# Reading a helical interface, side chain by side chain

An arginine projects from a helix of the target, offering a positive charge among phenylalanine and tyrosine rings. The target is an antitoxin SocA-like Panacea domain-containing protein from Archaeoglobales, and the binder is a 71-residue miniprotein.

Target sequence: MTGEDKRLSKLAKFVNLLREAKIHKFNINSFESRVRLQKYVYIAKEIFGMKFDYPFNLYLRGPYSSALADDYYKLPEFQGDLSKVRYDKNKFEKFKEFVKGKTPAELEVIATAHFVWERNKHLTNLGVYSKDKLEELVVKKVIDLKGDLTVGFRKIDENYVRNILKEVQAMT

Starting binder: MTKEDEKEFKEIMKDEDLAYEFELFKVYLKEKKGLDNLTEEEYQKLFLRAFKGDKKGYYAILRAIDDFFYE

The predicted pose of the binder on its target:
């Protein structure tokens, strides 16, 4: 089994786990479904440490992996035996409990806040910023990127993002 | 569009996910490709043609929409 086949098999297994857990039923024909898969893989990989070979970069809609996009268009024709695909059950269970019941908008803010924080947290170690100052810069950056999103009929604001960032920091 | 095409398009639009994808397809065509003077029927014909075409071609269009809306 090639490295590309192994990567695709891991994704197919993860997509099946999401379906079995009733978190997400992936639908290639749905833009929302494709966006949600990007966020679930990001969170599983970068926050919960599940092993995926998908590098992420930050875009206006949050973290996005073109390698993941390449692979999820291969899923409809995937025929590999998922019973033989291994995964870290403890990490998946923690991931599952975290994302369960969250809306796409909440997941997008979580993924974006985590990405921006992780990219810049070293600046406190270097003495460039205090932790509080860096947190305010991250909050402002997330608001700049996501300020028009609505969670529970409310537009996100700095207090909402600050609380999300605290949650993200507690998990990492 | 033929009457057959109109019937087929209406059947496809019963899937709310595909209906939303069609709306994104129109935005993509207007804003990225500069095709902003088409009639609704012309947009429908283009989407139906893409959807009914080979999967490689259809997925390439969906991927272009992905990339456009993440910009």
């Amino acid at each position: 089994m090639t490295g590309e086949d192994k990567r695709l098999s891991k994704l197919a297994k993860f997509v099946n786990l999401l379906r079995e857990a009733k978190i997400h039923k992936f639908n290639i024909n749905s833009f929302e479904s494709r966006v949600r898969l990007q966020k679930y893989v990001y969170i599983a990989k970068e926050i919960f440490g599940m092993k995926f070979d998908y590098p992420f970069n930050l875009y206006l809609r949050g973290p996005y992996s073109s390698a993941l996009a390449d692979d999820y268009y291969k899923l409809p024709e995937f025929q590999g035996d998922l019973s033989k695909v291994r995964y870290d059950k403890n990490k998946f269970e923690k991931f599952k409990e975290f994302v369960k019941g969250k809306t796409p908008a909440e997941l997008e803010v979580i993924a974006t806040a985590h990405f921006v924080w992780e990219r810049n947290k070293h600046l406190t170690n270097l003495g460039v910023y205090s932790k509080d100052k860096l947190e305010e810069l991250v909050v402002k950056k997330v608001i700049d990127l996501k300020g028009d999103l609505t969670v529970g009929f409310r537009k996100i604001d700095e207090n909402y993002v600050r609380n999300i960032l605290k949650e993200v920091q507690a998990m990492t | 569009m033929t009457k057959e095409d109109e019937k087929e398009f209406k059947e496809i639009m019963k899937d709310e996910d595909l209906a939303y994808e069609f709306e994104l397809f129109k935005v993509y065509l207007k804003e990225k490709k500069g095709l902003d003077n088409l009639t609704e029927e012309e947009y429908q014909k283009l989407f139906l043609r893409a959807f009914k075409g080979d999967k490689k071609g259809y997925y390439a269009i969906l991927r272009a929409i992905d990339d456009f809306f993440y910009e």

All structures and binding effects here are computed estimates, untested by experiment.

The binder meets that arginine, R34, and its surroundings with helices 2 and 4. Each mutant is built on the incumbent, the best design so far, and compared with it.

## 1. Positions 17 and 21

How do D to A at position 17 and E to Q at position 21 affect the bound state? It is predicted to be stabilised, and this mutant becomes the incumbent.

On helix 2, A17 still rests against target S30 but lacks the aspartate's hydrogen bond to target N27. Q21 hydrogen-bonds to target R34, replacing a salt bridge, and binder Y20 now meets target F31. Shedding acids may lower the cost of stripping away water, though neither mutation is tested alone.

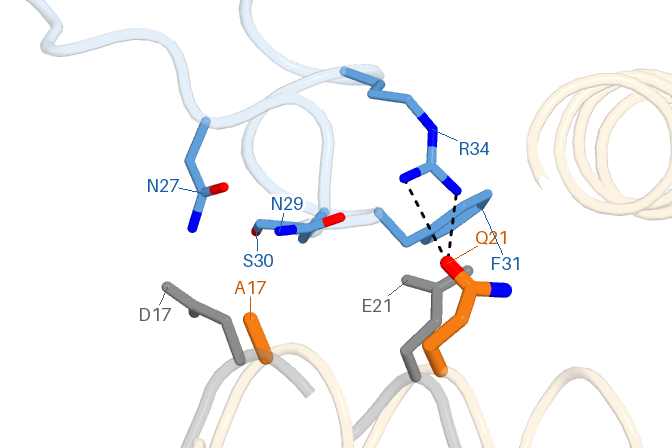
E to Q at 21 and D to A at 17 near target N27, S30 and R34, with old side chains gray, new ones orange and target residues blue. Dashes in these pictures mark polar contacts in a single prediction; a bond that most other predictions lack is treated as absent in the text.

## 2. Positions 69 and 70

Which way does binding move with F to L at position 69 and Y to V at position 70? Downward, in the prediction.

Near the end of helix 4, L69 still touches target F31. V70 keeps target Y64 but loses the tyrosine's contacts with target V35, Y59 and R61. The smaller side chains probably leave this surface underfilled.

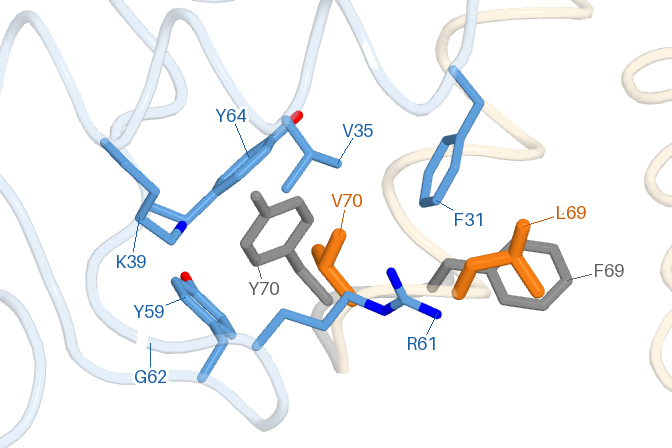
Y to V at 70 and F to L at 69, with target F31, V35 and Y64.

## 3. Positions 66 and 69

Weaker or stronger: the binder with D to V at position 66 and F to Y at position 69? Much weaker, by prediction.

No reliable bound arrangement emerges. In the incumbent, D66 on helix 4 forms a salt bridge with target R34 and hydrogen bonds with target Y72 and Y73. Valine can do neither, a plausible cause, although the added hydroxyl at 69 may contribute.

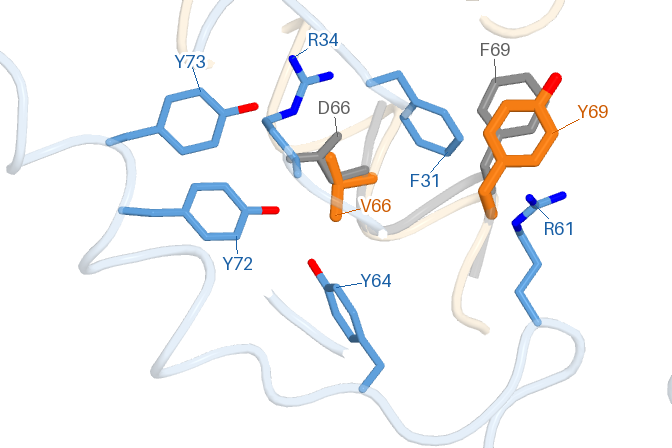
D to V at 66 and F to Y at 69, overlaid on the incumbent's pose, with target F31, R34, Y72 and Y73.

## 4. Positions 62 and 70

Suppose someone claims that L to G at position 62 and Y to M at position 70 impair recognition. Is that true? No, predicted recognition improves greatly, giving a new incumbent.

M70 lies against target F31, R34, V35 and Y64; its flexible, nonpolar chain may fit there better than a rigid ring. G62, on helix 4, trades leucine's packing against target Y73 for a backbone hydrogen bond to it, perhaps letting the helix sit closer. The credit belongs to the pair.

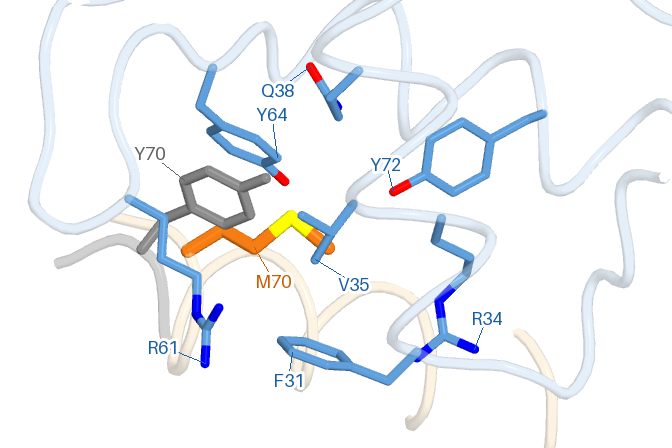
Y to M at 70, with target F31, R34, V35 and Y64.

## 5. Positions 67 and 71

Do D to I at position 67 and E to M at position 71 compromise recognition? Yes, severely, according to the model.

On helix 4, I67 touches target Y59 and Y64 but cannot make aspartate's hydrogen bond to Y64. M71, at the binder's tip, loses contact with that ring. Elsewhere, binder Y59 leaves target I28 and P76, and the G62 hydrogen bond disappears. Added nonpolar contact apparently fails to compensate.

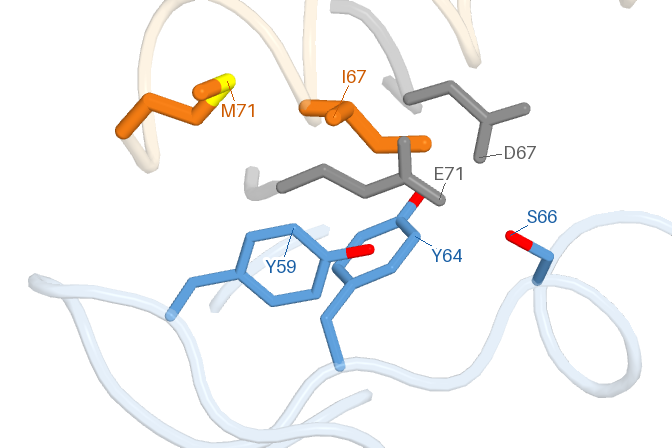
D to I at 67 and E to M at 71, with target Y59, Y64 and S66.

## 6. Positions 51 and 70

If we introduce F to V at position 51 and M to D at position 70, should the binder improve? No, expect a steep decline.

Binder D70 gains a backbone hydrogen bond with target L60 but abandons target F31, R34 and V35. A short, charged side chain probably suits this largely nonpolar patch poorly. F51, on helix 3, only grazes target N29, so shrinking it might matter more to the binder's own fold.

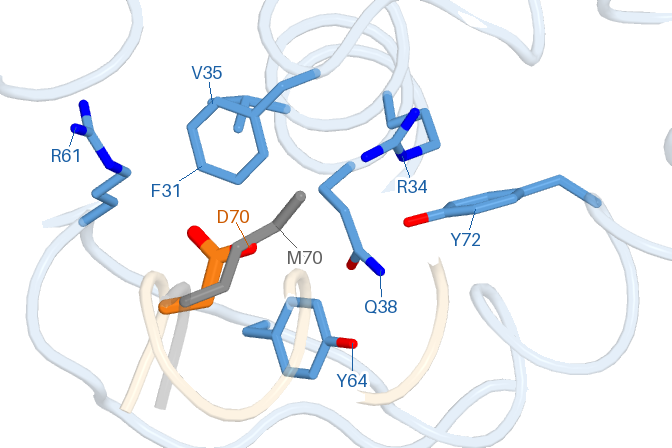
M to D at 70, with target F31, R34, V35 and Y64.

## 7. Positions 17 and 24

What do A to S at position 17 and L to F at position 24 do to the bound state? It is predicted to be greatly destabilised.

The model cannot place this mutant with confidence. In the incumbent, A17 touches target S30 and L24 touches target F31. A larger ring could crowd helix 2, or serine could weaken that helix, but the cause is unresolved.

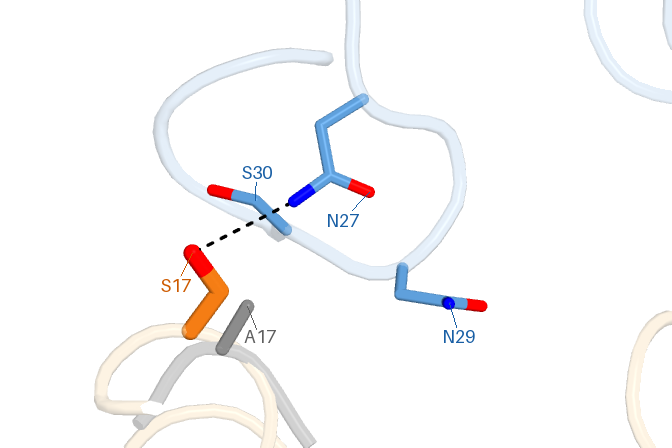
A to S at 17, with target N27, N29 and S30.

## 8. Positions 20 and 70

Where does binding go with Y to S at position 20 and M to W at position 70? Predicted binding falls.

S20 loses tyrosine's contact with target F31. W70 spreads onto target Q38, R61 and G62 but leaves R34, while binder E71 loses target Y59 and Y64. Covering more surface need not mean fitting better.

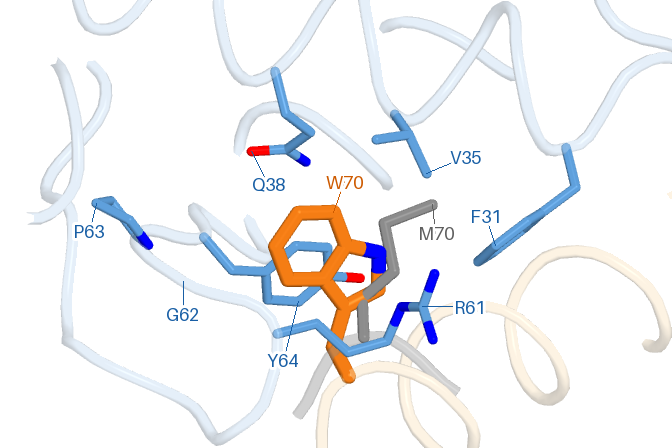
M to W at 70, with target F31, V35, Q38, R61 and Y64.

## 9. Positions 18 and 70

Is the binder weaker or stronger with L to S at position 18 and M to W at position 70? It is computed to be far weaker.

S18 gives up leucine's packing against target N29, and this time W70 also misses target F31. The previous mutant shares the tryptophan and suffers less, suggesting that L18 is harder to spare than Y20.

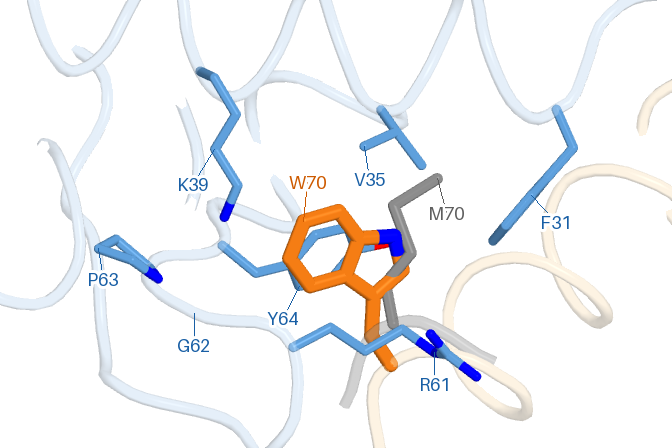
M to W at 70, with target F31, V35, R61 and Y64.

## 10. Positions 63 and 69

Is it true that R to Y at position 63 and F to L at position 69 would impair recognition? Yes, the predicted impairment is large.

No convincing complex forms in the model. The incumbent's R63, on helix 4, lies along target A69 and Y73, hydrogen-bonds to the backbone of target S66 and pairs with target D70. Tyrosine lacks that charge. Since L69 still allows a bound pose in mutant 2, losing arginine is the likelier cause.

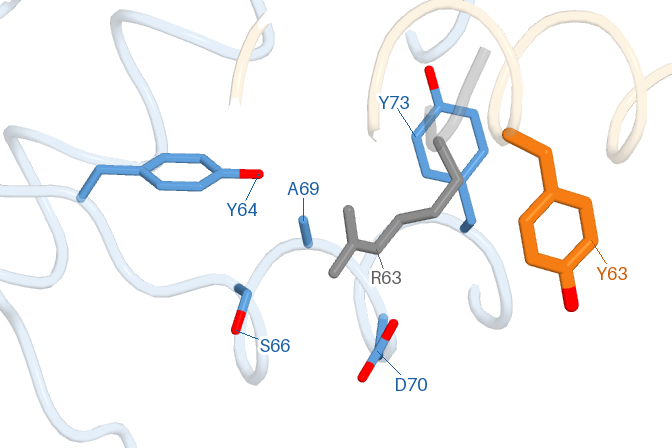
R to Y at 63, overlaid on the incumbent's pose, with target S66, A69, D70 and Y73.

## 11. Positions 62 and 67

Is recognition compromised by G to V at position 62 and D to W at position 67? Yes, predicted recognition drops sharply.

V62 touches target Y73 but loses the backbone hydrogen bond. W67 packs against target Y59 and Y64 in place of hydrogen-bonding to Y64. Binder R63 also loses packing with target A69 and D70, as though the added bulk displaces helix 4.

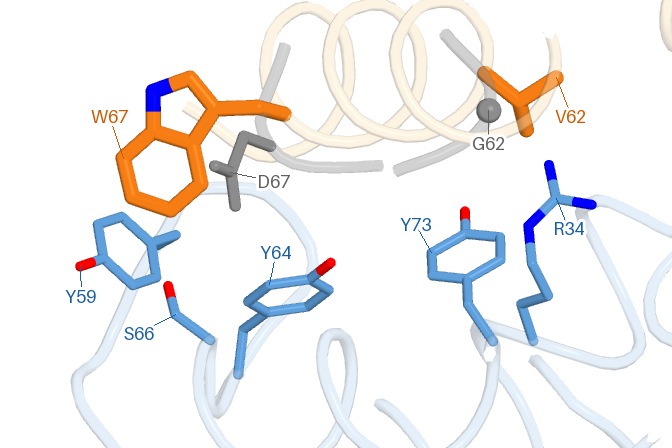
D to W at 67 and G to V at 62, with target Y59, Y64 and Y73.

## 12. Positions 21 and 66

Should we expect improvement from Q to D at position 21 and D to E at position 66? No, expect a large decline.

The binder's placement becomes uncertain. Both original residues engage target R34. Glutamate keeps the charge at 66 but is longer, while aspartate at 21 is shorter and adds another acid. Geometry may therefore matter as much as charge.

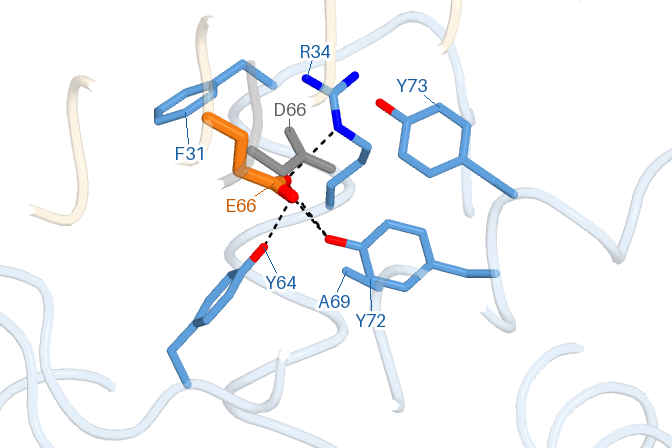
D to E at 66, with target R34, Y72 and Y73.

## 13. Positions 70 and 71

How would you describe the bound state after M to V at position 70 and E to F at position 71? Destabilised, the model suggests.

V70 touches target Y59 and Y64 but loses target F31, R34 and V35. F71 only brushes target Y59, where glutamate meets both tyrosines. As in mutant 2, valine seems too short.

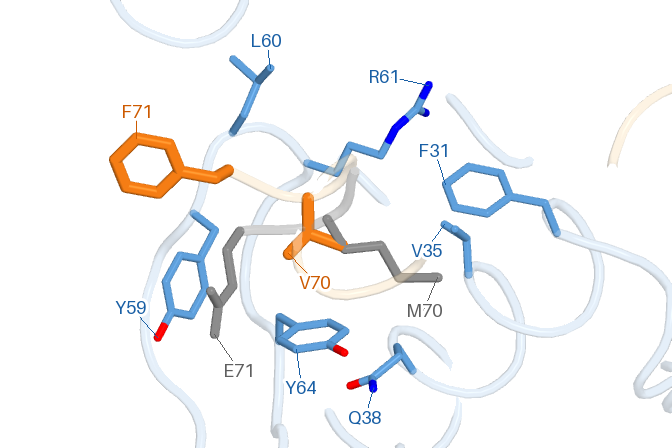
M to V at 70 and E to F at 71, with target F31, V35, Y59 and Y64.

## 14. Positions 59 and 62

In which direction do Y to F at position 59 and G to F at position 62 move binding? Steeply downward, as modelled.

Binder F59, on helix 4, preserves packing with target I28, Y73 and P76, so suspicion falls on F62. It replaces the backbone hydrogen bond to target Y73 with side-chain contact, and binder M70 loses target F31. Bulk at 62 may again hold the helix away.

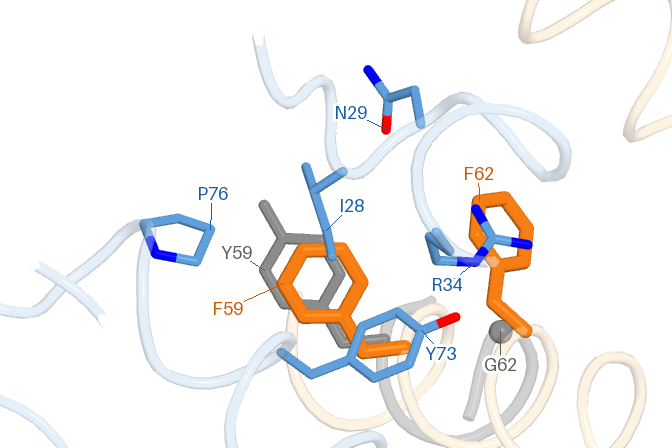
Y to F at 59 and G to F at 62, with target I28, Y73 and P76.

## 15. Positions 51 and 71

Weaker or stronger: the binder with F to Y at position 51 and E to K at position 71? Stronger, by prediction, and it becomes the incumbent.

Y51 still only skims target N29, and K71 rests against target Y59 and Y64, as glutamate does. The contacts hardly explain the gain. Lysine's positive charge may suit those rings, but neither mutation is isolated.

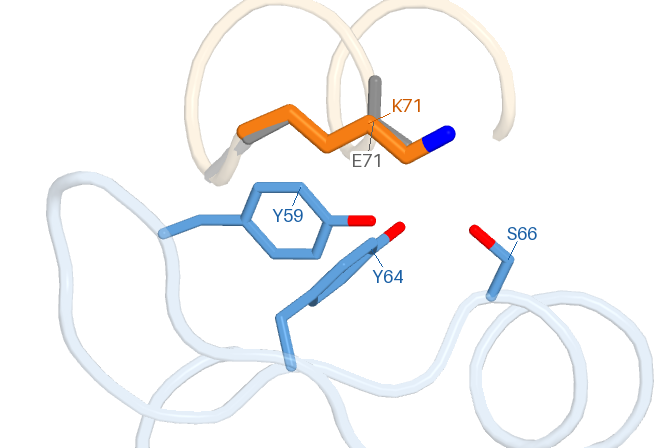
E to K at 71, with target Y59, Y64 and S66.

## 16. Positions 66 and 69

Would it be true to say that D to S at position 66 and F to S at position 69 impair recognition? Yes, predicted recognition is badly impaired.

No dependable pose remains. Serine offers neither aspartate's charge for target R34 nor phenylalanine's broad surface for target F31, and either loss could be responsible.

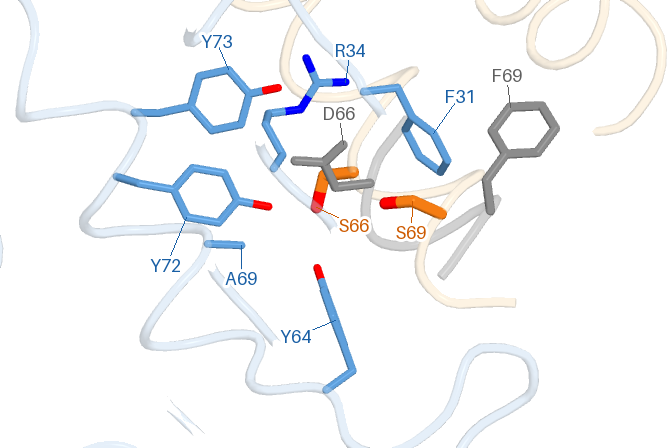
D to S at 66 and F to S at 69, overlaid on the incumbent's pose, with target F31, R34, Y72 and Y73.

## What this target wants

The best design is mutant 15, which carries A17, Q21, Y51, G62, M70 and K71. Its interface is modelled with confidence, and its predicted binding is far better than the starting binder's.

Final binder: MTKEDEKEFKEIMKDEALAYQFELFKVYLKEKKGLDNLTEEEYQKLFLRAYKGDKKGYYAIGRAIDDFFMK

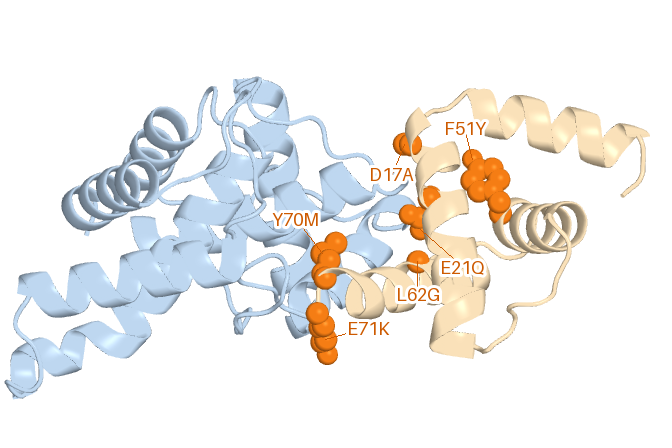
The final complex, with the target pale blue, the binder pale orange and side chains that differ from the start as orange spheres.

The predictions favor precisely placed charges on helix 4: binder D66 against target R34, Y72 and Y73, and binder R63 against target D70. Every mutant replacing either loses its pose, though always alongside a second mutation.

Around them, the models prefer glycine at 62 beside target Y73, a hydrogen-bonding aspartate at 67 beside target Y64, and flexible methionine at 70 against target F31 and V35. Binder Y20, L24 and F69 also cover target F31, L18 meets target N29, and an aromatic ring at 59 spans target I28, Y73 and P76. Small A17, neutral Q21, and Y51 with K71 accompany predicted gains.

The predictions argue against bulk at 62, nonpolar replacements at 67, short, charged or oversized residues at 70, and trimming the packing residues of helix 2 to serine.